Interviewer: What is the target, and where does the binder sit?

Designer: It is a bacterial CBS domain-containing protein. The site is mainly helical, with exposed leucines and alanines bordered by acidic residues and arginines. The structures are computed, and every binding change reflects a prediction model's assessment of the interface, not a measurement.

Interviewer: The target sequence is: MTISAICKRDVVATRRTESVIDAARLMRKHHVGSLVIVEDSAQGGMVPVGIITDRDITVSVTALGLDPAAITVNEIMADSVVCIHENAGIAETVALMRTKGVRRLPVVNDSGALTGVIAADDLLSLLADELTGLADSAERERRHEQETRRSGV

The starting design, a 91-residue minibinder, is: HHHHHRRRGRNRNRREVRKEFKELIKAFKKKAKKLRKKSKKGDKKAYKKFIDVLRLIDAFQRLFPAMKTTKDRNQFVDFMEDVYDLVFEDD

This is the structural model for those sequences.
Amino acid sequence: MTISAICKRDVVATRRTESVIDAARLMRKHHVGSLVIVEDSAQGGMVPVGIITDRDITVSVTALGLDPAAITVNEIMADSVVCIHENAGIAETVALMRTKGVRRLPVVNDSGALTGVIAADDLLSLLADELTGLADSAERERRHEQETRRSGV
Amino acid sequence: HHHHHRRRGRNRNRREVRKEFKELIKAFKKKAKKLRKKSKKGDKKAYKKFIDVLRLIDAFQRLFPAMKTTKDRNQFVDFMEDVYDLVFEDD
Repeated sequence: MTISAICKRDVVATRRTESVIDAARLMRKHHVGSLVIVEDSAQGGMVPVGIITDRDITVSVTALGLDPAAITVNEIMADSVVCIHENAGIAETVALMRTKGVRRLPVVNDSGALTGVIAADDLLSLLADELTGLADSAERERRHEQETRRSGV
Repeated sequence: HHHHHRRRGRNRNRREVRKEFKELIKAFKKKAKKLRKKSKKGDKKAYKKFIDVLRLIDAFQRLFPAMKTTKDRNQFVDFMEDVYDLVFEDD
């Protein structure tokens, strides 16, 4: 099973040119704590170029006393984004979140276009399902081997 | 946050990796107990998380003995540590 099975497909997105106040309003409207920052590609899809979070706005704008109507997403976004491919496995995704210190990743296809977003909380349920399945499969294999040997063929 | 005493990629010997596995299971169970208490206070997100954590604990306990080499067990314990940090980082 890949992360494409559980990622959020209804991604709330914004653009570099959006004001921080409008980004915050979008977060409030959609009840999300983050937005994927996107650009159009020549191939007709949206490409993730960043994530902006409510914490970013608090730390980089509000805490500095800056006017969120005068500041754009581009002015506070990080220089790069970490993404995960929609066909990635759970272990790869957990490792990437851990090593990069992020709890959310944009999900992309082979062309780099945005197909979803995956959060750490979504991974818990996937891990529970996948690991239970692996444990069940391992027990079935041992039972099959025991039954073959007991038959005394 | 006291995660710096955990070491990723360490090549533990057979005895050390088994000890670390048992300590991680205890750590997961301790967090499950806290989630159970939050769930009893009406936290619906805690209930779902509690059930999923119990399923993880069960799967870990069934999979670890099935690992055939100390190398595989080391990789599995490293993975368990990553999962613990990911799931409980906000605690």

How do they meet?

Designer: The binder's second helix lies along the target from Leu124 to Glu139. Its third helix and tail reach toward the target's Val94, Arg98 and Arg103. Each mutant alters the baseline, meaning the best binder so far.

Interviewer: Is the binder worse after p.Leu56Ile, p.Arg62Ile and p.Leu86Asn?

Designer: Yes, it is predicted to bind worse. Ile56 trades target Leu124 for Leu131, and Ile62 cannot keep arginine's salt bridges to target Asp136 and Glu139. Polar Asn86 leaves the target's hydrophobic Val94, Met97 and Ala120 for a backbone hydrogen bond with Arg98. Any of these could contribute.

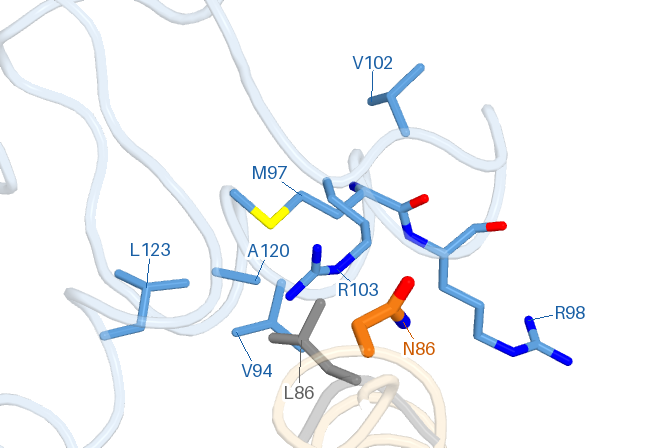
The p.Leu86Asn mutation near target Val94, Met97, Arg98 and Ala120, with the old side chain gray, the new one orange and target residues blue. In every panel, a dashed line is a polar contact in that particular model; a bond that most other predictions lack is treated as absent in the text.

Interviewer: Does the mutant with p.Arg62Tyr, p.Val87Met and p.Asp90Arg outperform the baseline?

Designer: No, it is predicted to underperform badly, with no reliable placement on the target. Tyrosine lacks the charge for Arg62's salt bridges, and the binder's Arg90 might repel target Arg103, but both explanations are guesses.

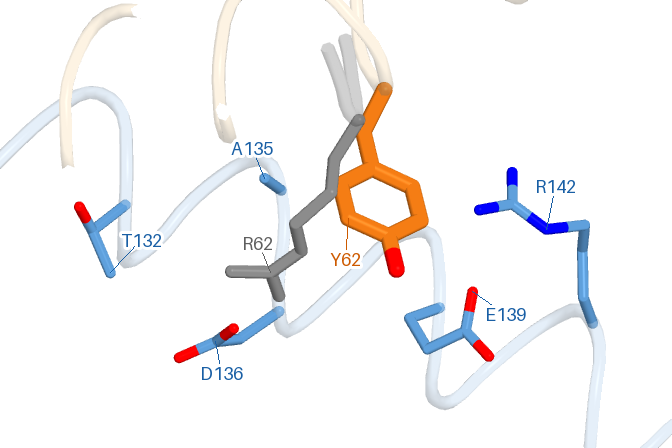
The p.Arg62Tyr mutation near target Ala135, Asp136 and Glu139.

Interviewer: Say what p.Leu56Phe, p.Leu63Glu and p.Val87Leu do to the interaction.

Designer: They loosen it in the model. Phe56 adds target Leu131, and Leu87 stays against target Leu124, though other binder residues slip off that leucine. Glu63 abandons the target's Leu131, Leu134 and Ala135, plausibly because a charge suits that greasy surface poorly.

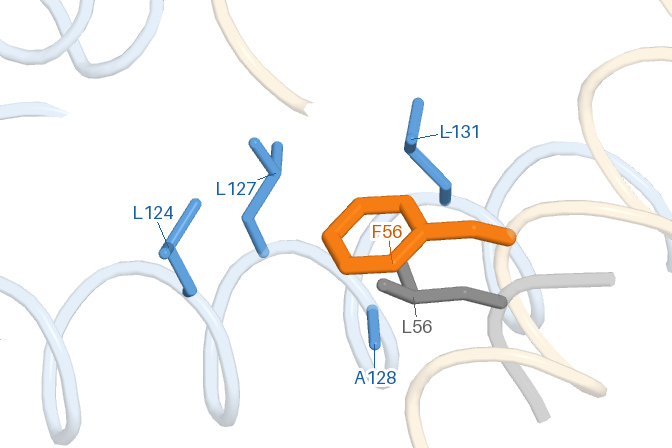
The p.Leu56Phe mutation near target Leu124, Leu127, Ala128 and Leu131.

Interviewer: With p.Arg55Lys, p.Arg62Phe and p.Asp90Leu, does it hold on more tightly?

Designer: Seemingly not; its predicted grip loosens. Lys55 preserves the salt bridge to target Asp129, but Phe62 retains only target Ala135. Leu90 settles against target Gly101 and Arg103, while the binder's Glu89 loses its bridge to that arginine. The lost charge pairs may outweigh the added packing.

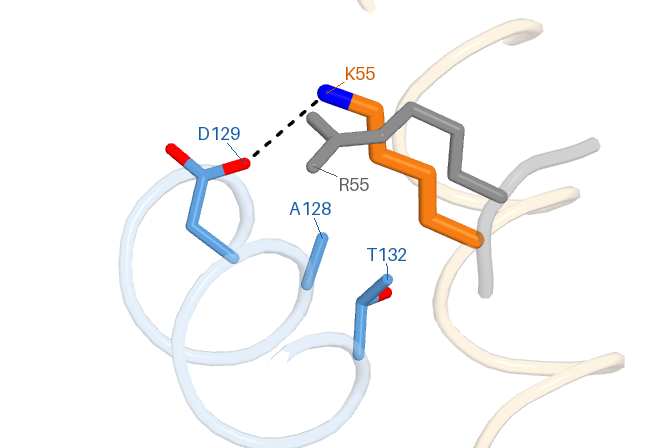
The p.Arg55Lys mutation near target Ala128, Asp129 and Thr132.

Interviewer: Describe the change in affinity from p.Phe60Tyr and p.Arg62Lys.

Designer: Predicted affinity holds steady. Tyr60 meets target Leu131 as phenylalanine does. Lys62 lies against target Ala135 and Glu139 without the salt bridges, so those seem dispensable here, at least with a positive side chain remaining.

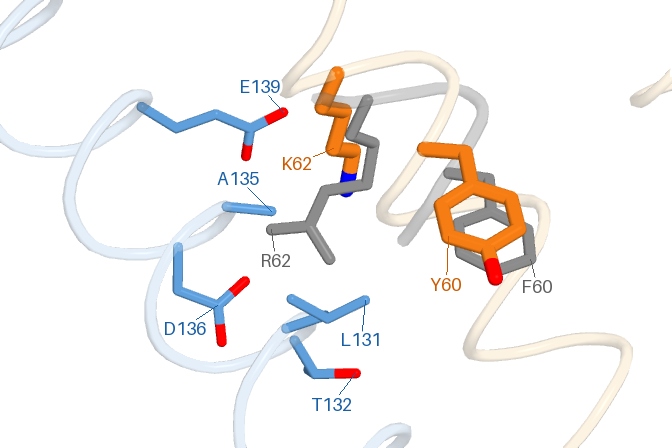
The p.Arg62Lys and p.Phe60Tyr mutations near target Leu131, Ala135, Asp136 and Glu139.

Interviewer: Is it a worse binder after p.Asp52Ala, p.Asp85Lys and p.Glu89Leu?

Designer: No, it is expected to bind about the same. Ala52 drops the hydrogen bond to target Ser125, Lys85 faces target Arg98 with a like charge, and Leu89 lets go of target Arg103. A new salt bridge from the binder's Lys49 to target Asp121 may compensate.

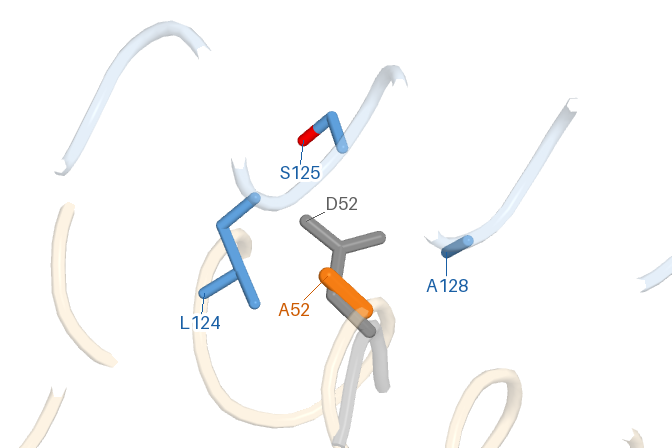
The p.Asp52Ala mutation near target Leu124, Ser125 and Ala128.

Interviewer: Do p.Ala59Leu and p.Leu63Ile let it outperform the baseline?

Designer: No, it falls far short in the prediction, and its pose is uncertain. In the baseline, both positions touch target Leu131. Leucine may be too large for alanine's space, or isoleucine's branching may fit poorly.

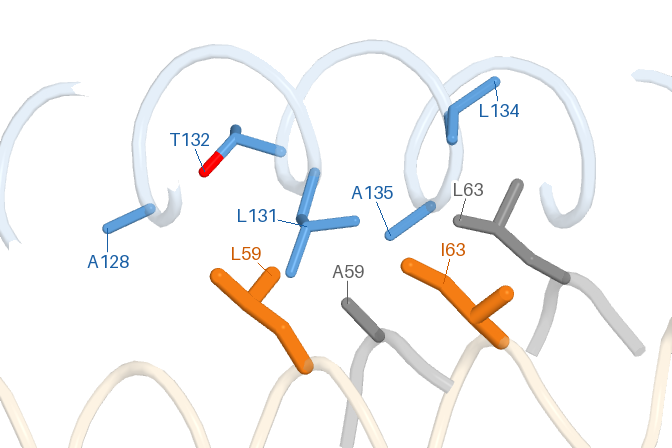
The p.Leu63Ile and p.Ala59Leu mutations near target Leu131, Leu134 and Ala135.

Interviewer: What do p.Leu56Phe, p.Leu63Phe and p.Val87Leu do to the interaction?

Designer: They loosen it greatly in the model, leaving no trustworthy pose. This differs from the earlier Glu63 mutant only at position 63, so phenylalanine fares worse there than glutamate in this setting. I infer that crowding near target Leu134 and Ala135 costs more than lost contact.

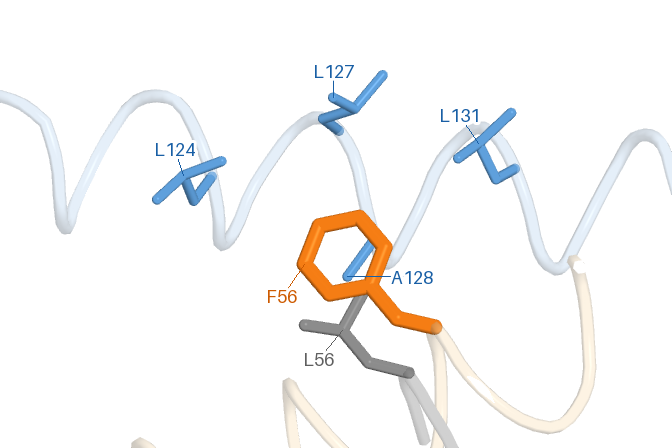
The p.Leu56Phe mutation near target Leu124, Leu127, Ala128 and Leu131.

Interviewer: Does the mutant with p.Arg10His, p.Asp52Asn and p.Arg55Lys hold on more tightly?

Designer: Seemingly not; its modelled grip stays similar. Binder position 10 has no lasting contact either way. Asn52 loses the hydrogen bond to target Ser125 but nestles against Leu124, Ser125 and Ala128, and Lys55 still pairs with target Asp129. That hydrogen bond again looks optional.

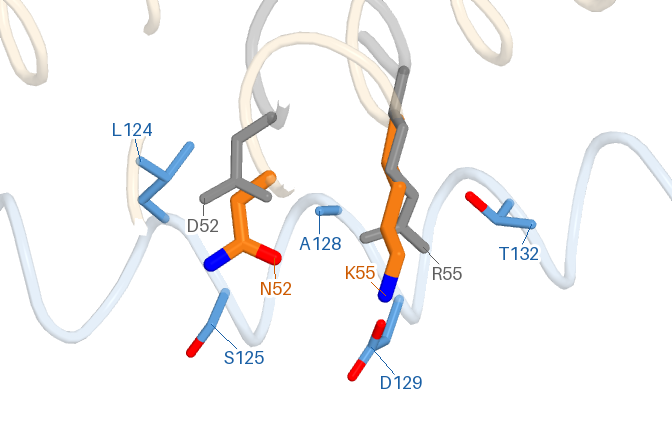
The p.Asp52Asn and p.Arg55Lys mutations near target Leu124, Ser125, Ala128 and Asp129.

Interviewer: How does affinity change with p.Val53His, p.Ala59Gln and p.Asp85Glu?

Designer: Predicted affinity falls steeply, and the model cannot settle on a placement. Glu85 conserves the charge, but larger polar groups replace the small hydrophobic ones facing target Leu124 and Leu131. Crowding or buried polarity could be responsible.

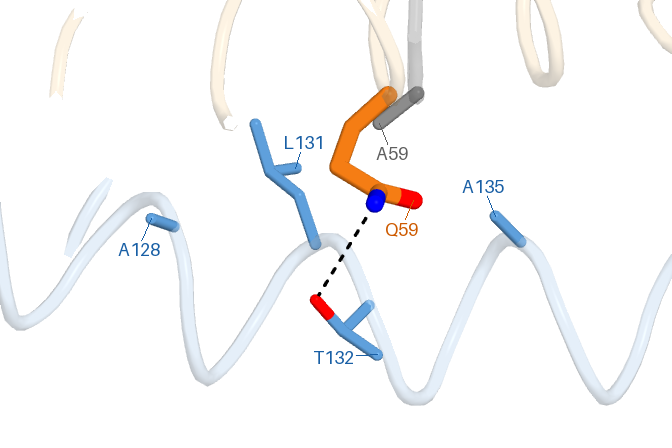
The p.Ala59Gln mutation near target Ala128, Leu131, Thr132 and Ala135.

Interviewer: Is the binder worse after p.Arg55Lys, p.Asp82Met and p.Glu89Met?

Designer: No, it is predicted to bind better and becomes the baseline, with all three mutations carried forward. Lys55 keeps arginine's contacts. Met82, on the third helix, adds target Val94 to its Arg98 contact. Met89, in the tail, trades a salt bridge for packing along target Gly101, Val102 and Arg103. Flexible nonpolar chains plausibly suit this patch, though neither methionine is tested alone.

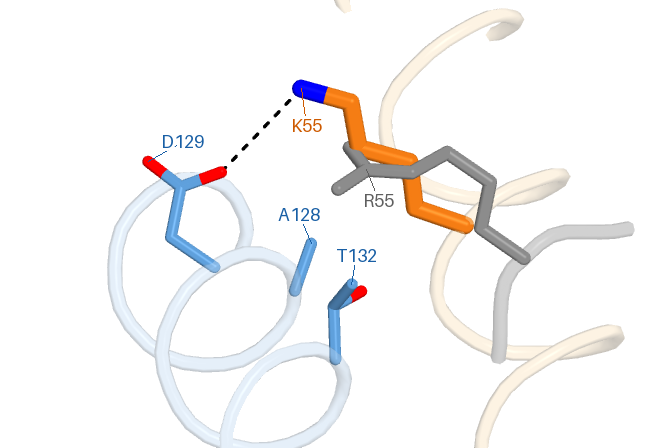
The p.Arg55Lys mutation near target Ala128, Asp129 and Thr132.

Interviewer: Does adding p.Leu63Phe and p.Val87Ile outperform that baseline?

Designer: No, it underperforms by a wide predicted margin. Ile87 keeps target Leu124 and gains a backbone hydrogen bond to Arg103. Phe63 holds target Leu134 but loses Leu131 and Ala135, again suggesting that the ring fits poorly.

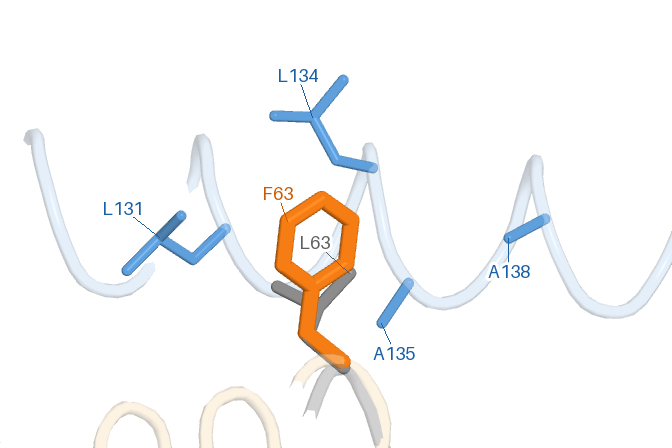
The p.Leu63Phe mutation near target Leu131, Leu134, Ala135 and Ala138.

Interviewer: Say what p.Arg62Lys and p.Val87Phe do to the interaction.

Designer: The predicted interaction loosens. Lys62 gives up the bridge to target Asp136. Phe87 spreads from target Leu124 onto Ala120 and Leu123, while the binder's Leu86 loses Leu123. Lysine is tolerated in an earlier mutant, so I suspect the ring, although the baseline differs.

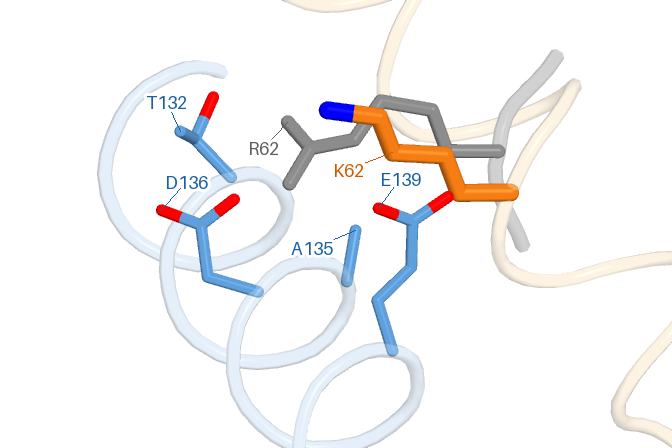
The p.Arg62Lys mutation near target Ala135, Asp136 and Glu139.

Interviewer: Does it hold on more tightly with p.Arg62Ala and p.Phe79Gln?

Designer: Seemingly not; the computed grip weakens. Ala62 only grazes target Ala135 and cannot pair with Asp136. Gln79, on the third helix, loses phenylalanine's contact with target Leu131. Either loss could matter.

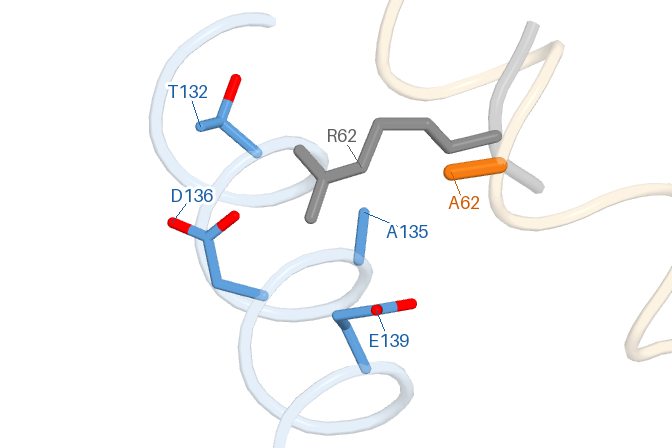
The p.Arg62Ala mutation near target Ala135, Asp136 and Glu139.

Interviewer: Describe the affinity change from p.Leu56Phe, p.Arg62Asn and p.Leu63Pro.

Designer: Predicted affinity drops sharply, and the binder shifts. Phe56 adds target Leu131, but Asn62 and Pro63 both disengage, giving up the region around target Ala135. Proline lacks a backbone amide hydrogen and may disrupt the second helix.

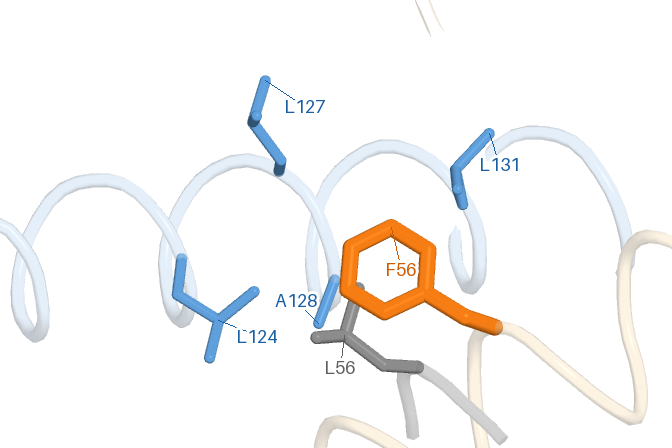
The p.Leu56Phe mutation near target Leu124, Leu127, Ala128 and Leu131.

Interviewer: Is it a worse binder after p.Lys55Phe, p.Arg62Trp and p.Ala66Trp?

Designer: Yes, far worse by prediction, with no dependable pose. Aromatic rings replace the charges that pair with target Asp129 and Asp136, as well as an alanine that just brushes target Arg142. Such bulk probably suits this charged border poorly.

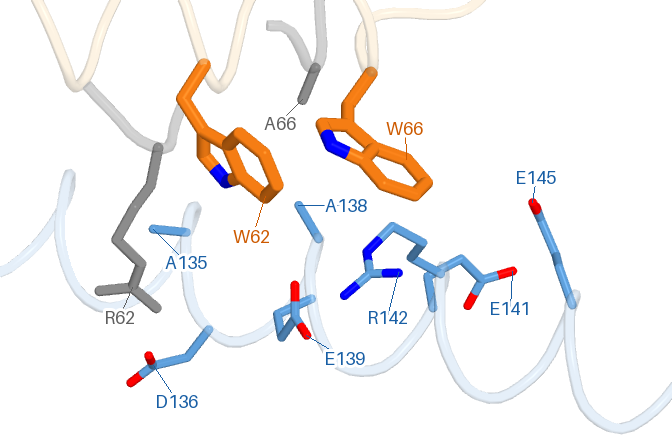
The p.Arg62Trp and p.Ala66Trp mutations near target Asp136, Glu139 and Arg142.

Interviewer: Does the mutant with p.Ser39Ala and p.Val83Ala outperform the baseline?

Designer: Yes, it is predicted to, and both mutations are kept. Position 39, on the first helix, has no stable target contact, and Ala83 loses valine's faint touch on target Leu127, so direct contacts don't explain the gain. The third helix may settle differently: binder Phe79 gains target Leu127, and Met82 leaves target Arg98 for Ile90 and Ala91.

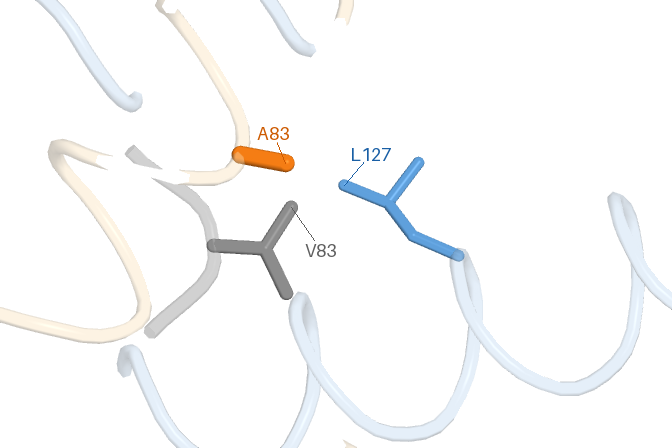
The p.Val83Ala mutation near target Leu127.

Interviewer: Which design is best overall?

Designer: That one, carrying p.Ser39Ala, p.Arg55Lys, p.Asp82Met, p.Val83Ala and p.Glu89Met. It is predicted to bind far better than the start, with a confidently modelled interface.

Its sequence is: HHHHHRRRGRNRNRREVRKEFKELIKAFKKKAKKLRKKAKKGDKKAYKKFIDVLKLIDAFQRLFPAMKTTKDRNQFVDFMEMAYDLVFMDD

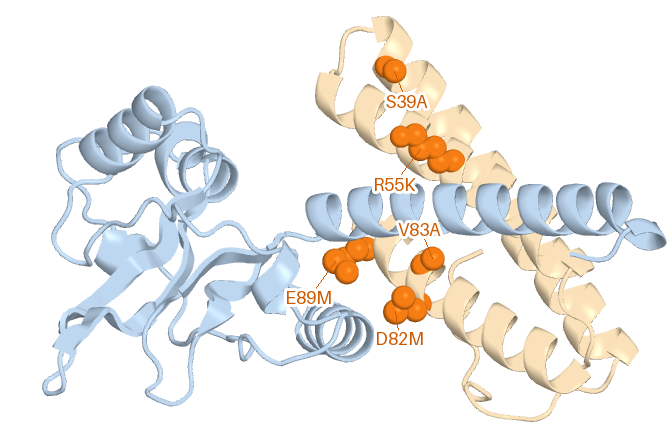
The final complex, with the target pale blue, the binder pale orange and side chains that differ from the start as orange spheres.

Interviewer: What does this target want from a binder?

Designer: The predictions favor closely fitted hydrophobic side chains along the target's Leu124, Leu127, Leu131 and Leu134, supplied by the binder's Leu56, Ala59, Phe60, Leu63, Phe79 and Val87. Tyrosine also appears acceptable at position 60. They favor Met82, Leu86 and Met89 over the patch around target Val94, Met97 and Ala120, with a small residue at 83. Along the acidic border, they prefer lysine or arginine at binder positions 55 and 62, facing target Asp129, Asp136 and Glu139. Position 52 is more forgiving.

They disfavor enlarging Ala59, replacing Leu63, removing the positive charge at 62, putting rings at 56 or 87, and making 79 or 86 polar. These mutations come in combinations, so the blame on any one is an inference.